# Tuning a nanobody against a DUF4369 protein

The starting design is a nanobody whose binding loops rest against strands and neighbouring loops of a DUF4369 domain-containing protein from Flavobacteriaceae.

Target: MNRKVLILILGILILSNCKQNDGIEYSFEDVQVNKSDYYLTLPIGIEKNQIDSYEEGFYQYFIYSDKSYVAILRGGNATLELPKNENSETHSREQSVDRIRMIYGNVKTERKAEFDKAFDLMNENGLKKK

Starting nanobody: QVQLVESGGGSVQAGGSLRLSCAASGNTSSLYSMGWFRQGPGKEREGVASINLELGLKYYTDSVKGRFTISQDNAKNTIYLQMNSLKPEDTAMYFCAGRLGSGGSPDKPSSYDYWGRGTQVTVSS

Predicted structure:
Amino acid sequence: MNRKVLILILGILILSNCKQNDGIEYSFEDVQVNKSDYYLTLPIGIEKNQIDSYEEGFYQYFIYSDKSYVAILRGGNATLELPKNENSETHSREQSVDRIRMIYGNVKTERKAEFDKAFDLMNENGLKKK
Amino acid sequence: QVQLVESGGGSVQAGGSLRLSCAASGNTSSLYSMGWFRQGPGKEREGVASINLELGLKYYTDSVKGRFTISQDNAKNTIYLQMNSLKPEDTAMYFCAGRLGSGGSPDKPSSYDYWGRGTQVTVSS
């Protein structure tokens, strides 16, 4: 029985598994839209959850410790304007899901895939109803 | 306590431009948002524009969208209202307002905790 060949096979598998695990795993949480039965799927670590109401609508935003954010808008006679990006290292994205306009902004390049995955999941599946 | 001081009001002909400034002083780190309101002759005070100071998110009433721009200079604790393509119906006393926390309405005066004295804008035909 050739123990040197077995050790080499195990060594190769260990290195292959380590390289395959260079990706970041994302954890999401469900967060309530205003006081409704609907929930967003967002990256964990929300530090602030703030709601401003206006006639026939609201906007709500979630701020992370690194100042990345998600903002949502529902309803009618106000215009929410996305803040200008002040440097090239931050990203923003907008979509609508189930009549909710939503934006992420001030997201650093290393977190962009995480926020994109959350937004993709909501776009593919719609908002959760509980 | 927060004090708000407007400047930049005046008279201009229709189609003209004005820029309003509102300087905040005192405990300005407590402010959540600032905004502009206006009150024309015989009319109720109405929201014009507001800005969330932490994120820079901006709200505009429909009648000024595309013509007015709210902006901030956090180094000076100041917001601005750039008013372009002015119309006679924009004639009003313009007020700066400050709000301490979320949970209210950016377009309702009752949601605002601090008010300036106002600056007059008059747009003639």

Numbering runs sequentially along each chain, not by an antibody scheme. In the binder's CDR1, Tyr32 meets target Gln50 and Asp52. In CDR2, Leu55 lies against target Tyr61, Ile63 and Tyr69. CDR3 forms backbone hydrogen bonds with target Ile51 and Ser53.

All structures and outcomes here are computed, not measured. Each design is made from, and compared with, the best so far, called the reference. Mutations are always in the binder.

## Design 1

What follows from mutating Asn52 to Val and Ser105 to Arg?

Prediction: The design ranks lower and is dropped. Val52 packs against target Tyr61, which Asn52 only grazed. Arg105 lies along target Ser53, Tyr54 and Glu55 but loses serine's hydrogen bond to the Ser53 backbone. Either mutation could be responsible.

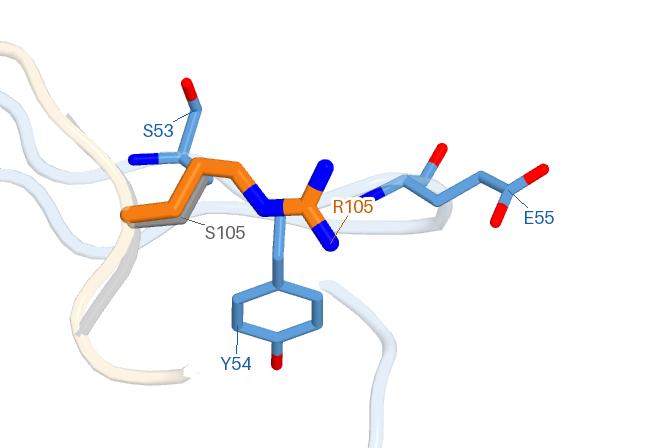
Ser105 to Arg beside target Ser53, Tyr54 and Glu55, with the old side chain gray, the new orange and target residues blue. Dashes in these pictures mark polar contacts in a single prediction; the discussion ignores those that don't recur across predictions.

## Design 2

How do Leu55 to Glu and Ser105 to Leu fare?

Prediction: This is a far poorer predicted binder, and the reference stays. No reliable pose emerges, so its contacts cannot be read. Placing a charge against the largely hydrophobic target Tyr61, Ile63 and Tyr69 is plausibly costly, though Leu105 may contribute.

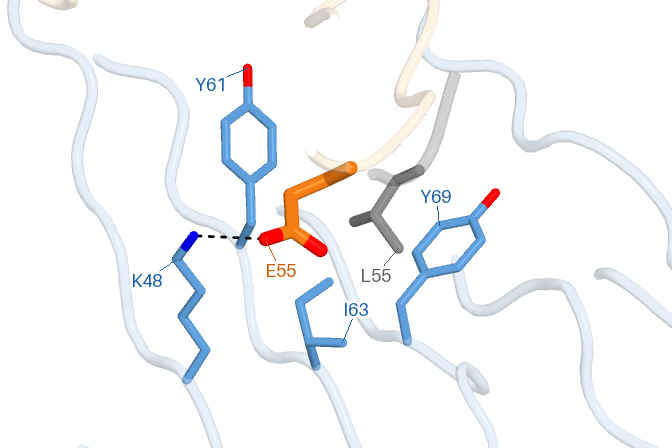
Leu55 to Glu, with target Lys48, Tyr61, Ile63 and Tyr69.

## Design 3

What does Leu55 to Met do?

Prediction: It ranks about the same and is not kept. Methionine covers target Tyr61, Ile63 and Tyr69 as leucine does, suggesting that this patch accepts more than one hydrophobic shape.

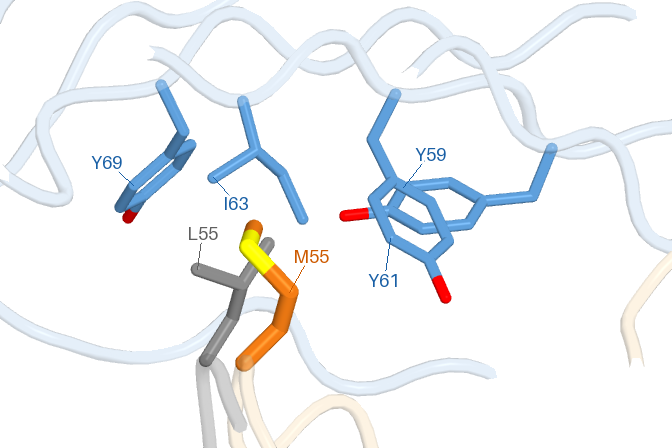
Leu55 to Met, with target Tyr59, Tyr61, Ile63 and Tyr69.

## Design 4

What about Tyr32 to Asn with Leu55 to Ile?

Prediction: The design is predicted to bind better and becomes the reference. The smaller Asn32 gives up target Gln50 and Asp52 to hydrogen-bond with target Tyr61, as binder Glu54 now also does. Ile55 keeps leucine's hydrophobic partners and adds target Tyr59. The gain cannot be assigned to either mutation alone.

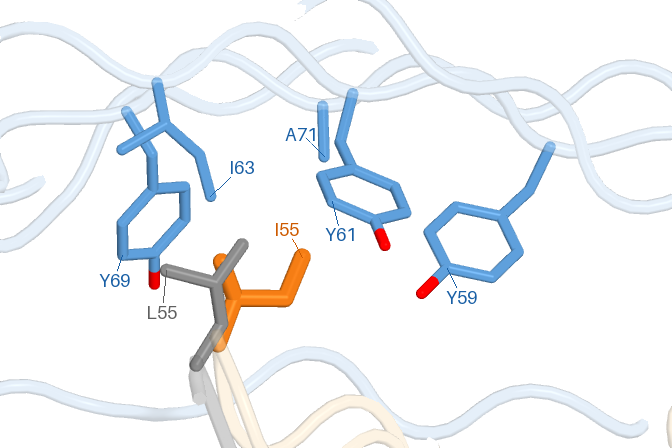
Leu55 to Ile, with target Tyr59, Tyr61, Ile63 and Tyr69.

## Design 5

How does Pro106 to Val compare?

Prediction: It ranks higher and is carried forward. Proline rests on target Asp52 and Tyr54. Valine touches target Asp52 and Tyr59 and makes a backbone hydrogen bond with target Ser53. Unlike proline, it has a backbone NH to donate, which may help in this setting.

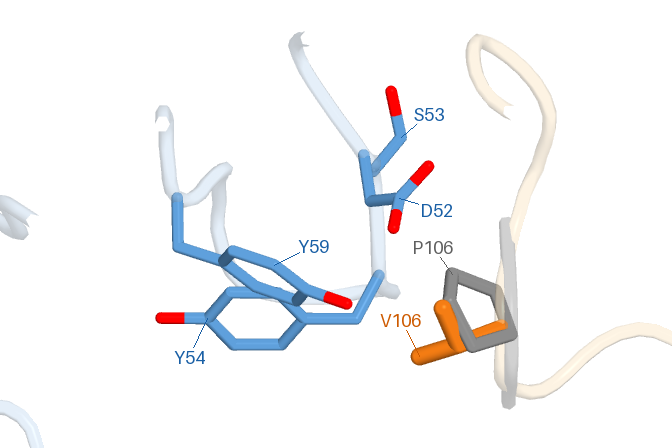
Pro106 to Val, with target Asp52, Ser53, Tyr54 and Tyr59.

## Design 6

What is the effect of Arg99 to Asn?

Prediction: The design is predicted to bind worse, so Arg99 stays. Arginine forms a salt bridge with target Asp52, whereas the shorter, neutral asparagine finds no lasting partner. Losing that charge pair is the likely cost, and binder Glu54 also loses its bond to target Tyr61.

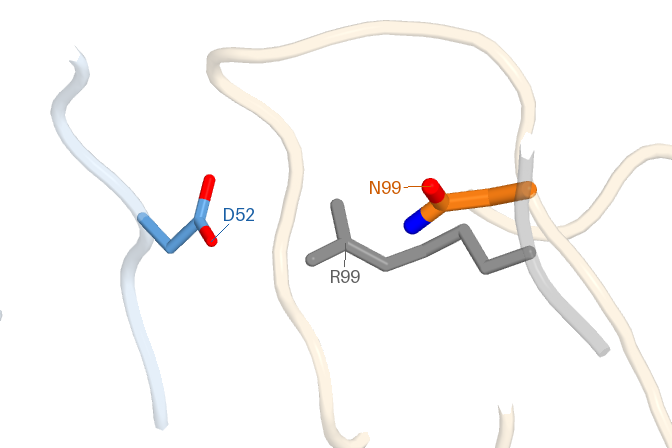
Arg99 to Asn, with target Asp52.

## Design 7

Where do Asn52 to Trp and Gly104 to Gln rank?

Prediction: They rank far lower, and neither is kept. Trp52 trades asparagine's hydrogen bond to target Tyr61 for one to target Asp52, and lies against target Tyr59 and Tyr61. Gln104 retains the backbone bond with target Ser53. Elsewhere, hydrogen bonds to target Tyr61 and Gln50 vanish, perhaps because the added bulk disturbs neighbouring residues.

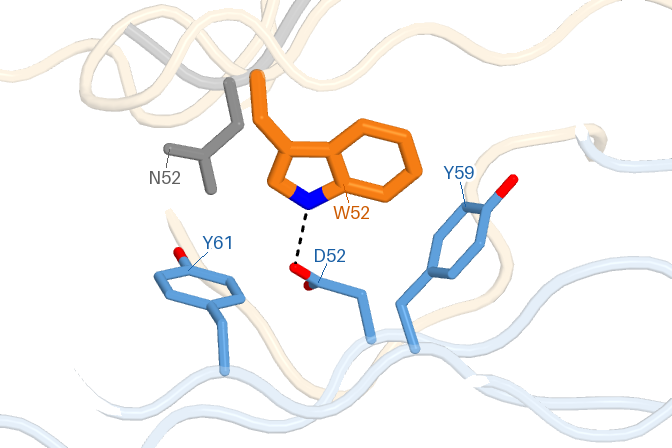
Asn52 to Trp, with target Asp52, Tyr59 and Tyr61.

## Design 8

What happens with Asn32 to Tyr and Leu57 to Phe?

Prediction: The result is a poorer predicted binder, and the reference holds. Tyr32 regains target Asp52 while still bonding to target Tyr61. Phe57 keeps leucine's partners, target Tyr59 and Leu80, and spreads onto target Tyr61, Ala71, Leu82 and Pro83. These added contacts do not explain the decline.

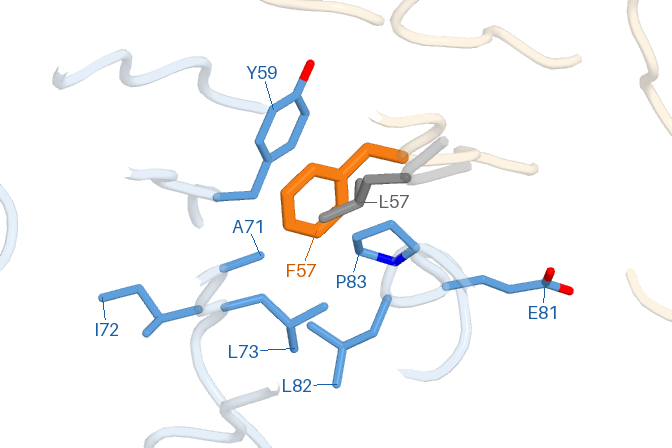
Leu57 to Phe, with target residues including Tyr59, Ala71, Leu82 and Pro83.

## Design 9

How does Asn52 to Val fare alongside Ser102 to Arg?

Prediction: This better predicted binder becomes the reference. Val52 gives up a hydrogen bond to target Tyr61 but packs against both that residue and target Tyr59, a sensible setting for a small hydrophobic group. Serine's packing and hydrogen bond with target Gln50 give way to a bond from the Arg102 backbone. Binder Asn32 and Glu54 also gain target Lys48 and Lys67, respectively. Val52 appeared in the lower-ranking Design 1 too, so the accompanying sequence matters.

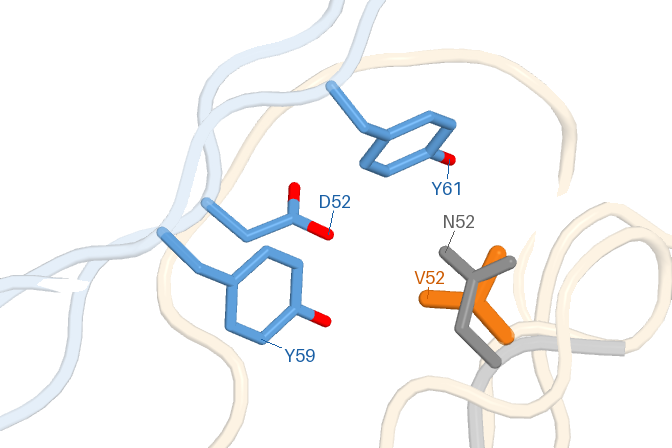
Asn52 to Val, with target Asp52, Tyr59 and Tyr61.

## Design 10

What does Gly104 to His do?

Prediction: It is predicted to bind far worse, so glycine remains. His104 keeps the backbone pairing with target Ser53, loses the bond to target Asp52 and gains one to target Ile51. That exchange hardly explains so large a drop. Together with Design 7, it suggests little room for bulk beside this strand.

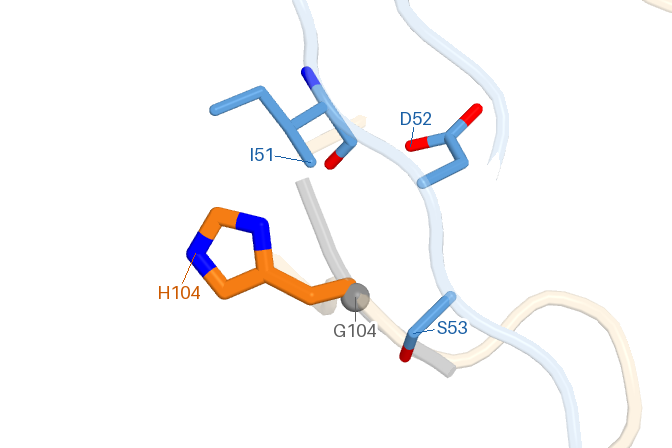
Gly104 to His, with target Ile51, Asp52 and Ser53.

## Design 11

What comes of Leu57 to Phe with Arg102 to Ser?

Prediction: The pair ranks lower and is set aside. Phe57 reaches beyond target Tyr59 to Ala71, Leu73 and the stretch from Leu80 to Pro83. Ser102 again packs against target Gln50, while binder Asn32 loses target Lys48. Both Phe57 designs rank lower despite broader contact, although neither isolates that mutation.

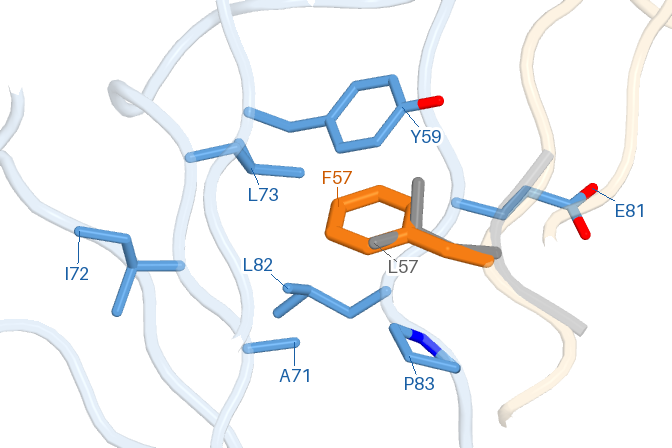
Leu57 to Phe, with target residues including Tyr59, Ala71, Leu73 and Pro83.

## Design 12

How do Val52 to Pro and Arg102 to Ser compare with the reference?

Prediction: They give a far poorer predicted binder and are discarded. Pro52 still touches target Tyr59 and Tyr61, and Ser102 rests on target Gln50 without a hydrogen bond. Links to target Lys48 and Lys67 disappear. Proline may distort the CDR2 backbone, but its effect cannot be separated from that of Ser102.

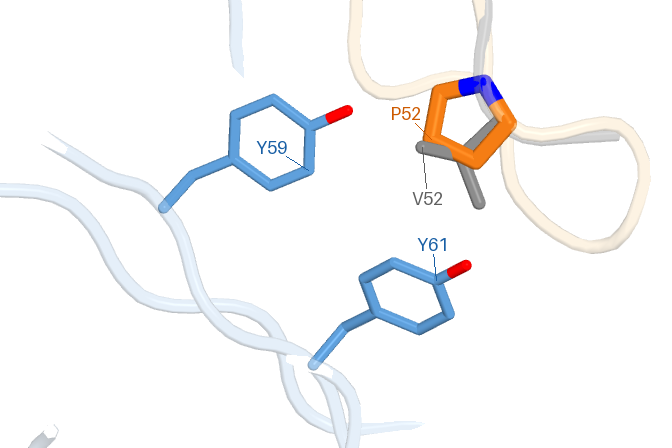
Val52 to Pro, with the old binder overlaid on the new pose beside target Tyr59 and Tyr61.

## Design 13

What follows from returning Val106 to Pro?

Prediction: The rank is essentially unchanged, and valine stays. Proline loses the backbone bond with target Ser53 but keeps target Tyr54 and adds target Tyr59. Valine's advantage in Design 5 therefore seems to depend on the surrounding sequence.

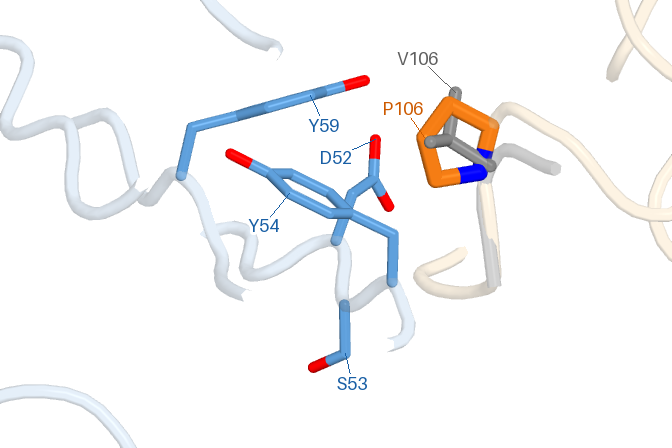
Val106 to Pro, with target Asp52, Ser53, Tyr54 and Tyr59.

## Design 14

What is the effect of Gly56 to Lys?

Prediction: The design ranks about level with the reference, which stays. Both residues only brush target Thr79 and Leu80, so the new side chain probably has little to engage.

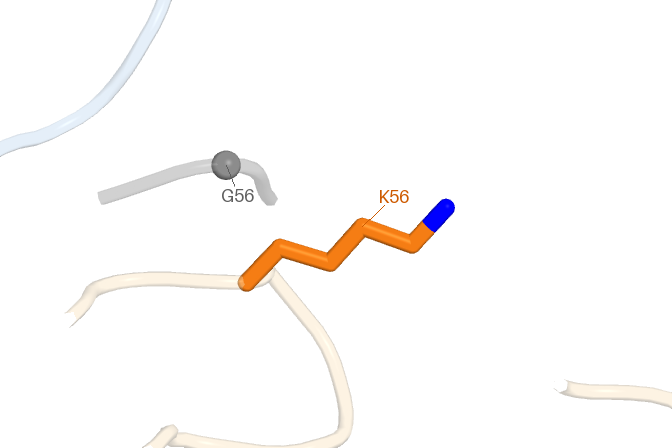
Gly56 to Lys, with no target residue near enough to draw.

## Design 15

What about Gly103 to His with Asp107 to Val?

Prediction: Predicted binding is much the same, and neither is adopted. His103 settles against target Gln50 and Ile51, which glycine only skimmed, and bonds to the Ile51 backbone. Val107 keeps target Tyr54 and removes a negative charge near target Glu55, but forfeits a hydrogen bond to that residue's backbone. Gains and losses may cancel.

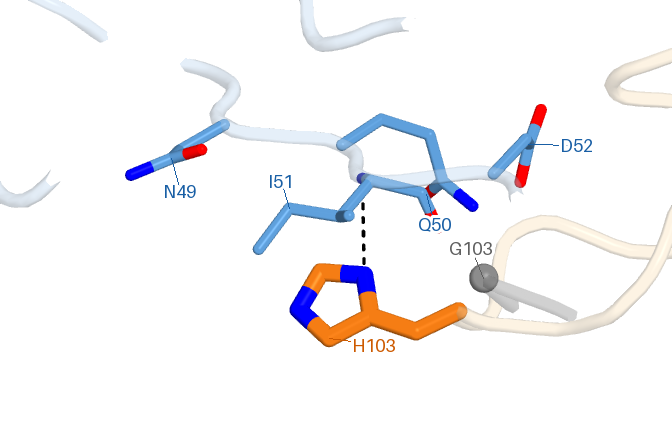
Gly103 to His, with target Asn49, Gln50, Ile51 and Asp52.

## Design 16

Where do Lys58 to Asp and Gly103 to Arg rank?

Prediction: They rank far lower, leaving the reference in place. Asp58 loses lysine's backbone pairing with target Thr79, and Arg103 finds no stable contact. Aspartate suits strand-like pairing poorly and sits near the acidic target Glu81, which may explain part of the loss.

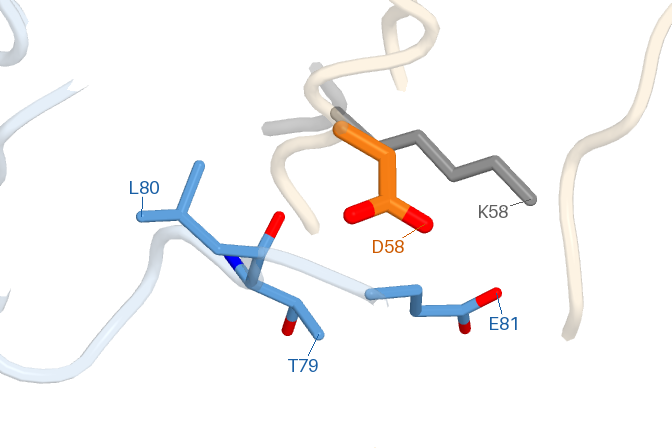
Lys58 to Asp, with target Thr79, Leu80 and Glu81.

## Design 17

How does Gly104 to Ala fare?

Prediction: It is predicted to bind about equally well, and glycine is retained. Alanine preserves the backbone bonds to target Asp52 and Ser53. A methyl group apparently fits where histidine's ring does not.

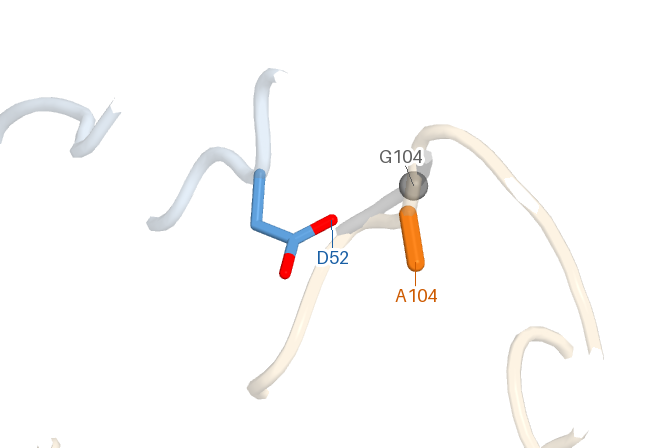
Gly104 to Ala, with target Asp52.

## Design 18

What happens with Lys58 to Gln and Val106 to His?

Prediction: The design is predicted to bind far worse and is dropped. The nanobody shifts on the target, and the backbone at binder position 58 pairs with target Glu81 instead of Thr79. His106 touches target Tyr54 and Tyr59 but lacks valine's bond with target Ser53. Pro106 lost that bond harmlessly in Design 13, so histidine's bulk or the change at position 58 is a likelier cause.

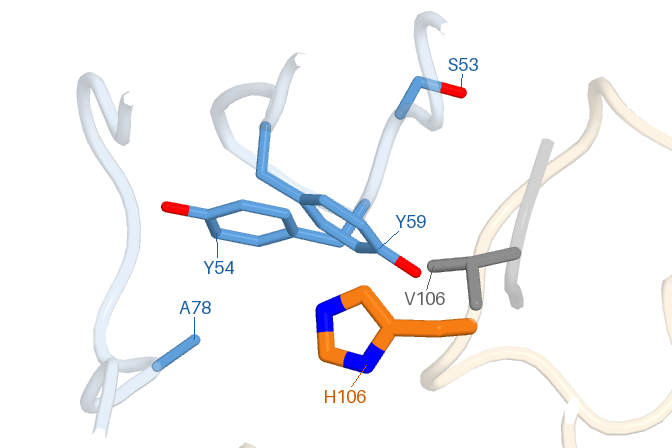
Val106 to His, with target Ser53, Tyr54, Tyr59 and Ala78.

## What this target wants from a binder

The overall best is Design 9, which ranks far higher than the start and has a confidently predicted interface. It carries Tyr32 to Asn, Asn52 to Val, Leu55 to Ile, Ser102 to Arg and Pro106 to Val.

Final nanobody: QVQLVESGGGSVQAGGSLRLSCAASGNTSSLNSMGWFRQGPGKEREGVASIVLEIGLKYYTDSVKGRFTISQDNAKNTIYLQMNSLKPEDTAMYFCAGRLGRGGSVDKPSSYDYWGRGTQVTVSS

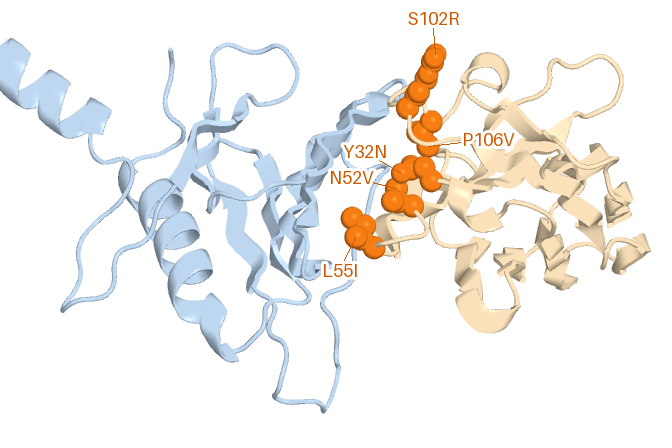
The final complex, with the target pale blue, the binder pale orange and side chains that differ from the start as orange spheres.

The predictions favor modestly sized hydrophobic side chains at binder positions 52, 55 and 57, covering target Tyr59, Tyr61, Ile63 and Tyr69. Around this patch they favor polar partners, most clearly binder Arg99 for target Asp52. The best design also pairs Asn32 with target Lys48 and Tyr61, Glu54 with target Lys67, and the Arg102 backbone with target Gln50, though their separate contributions are untested.

Backbone pairing holds the flanks. Binder Lys58 and Tyr60 meet target Thr79 and Asn77, while binder positions 104 and 106 meet target Ser53. The predictions favor glycine or alanine at 104, and accept valine or proline at 106 in the final setting.

They most directly disfavor bulk at binder position 104 and loss of the Arg99 salt bridge. Paired mutations also argue, less cleanly, against glutamate at 55, tryptophan or proline at 52, phenylalanine at 57, histidine at 106, and replacing Lys58 or Ser105. Touching more of the target does not by itself make a better predicted binder.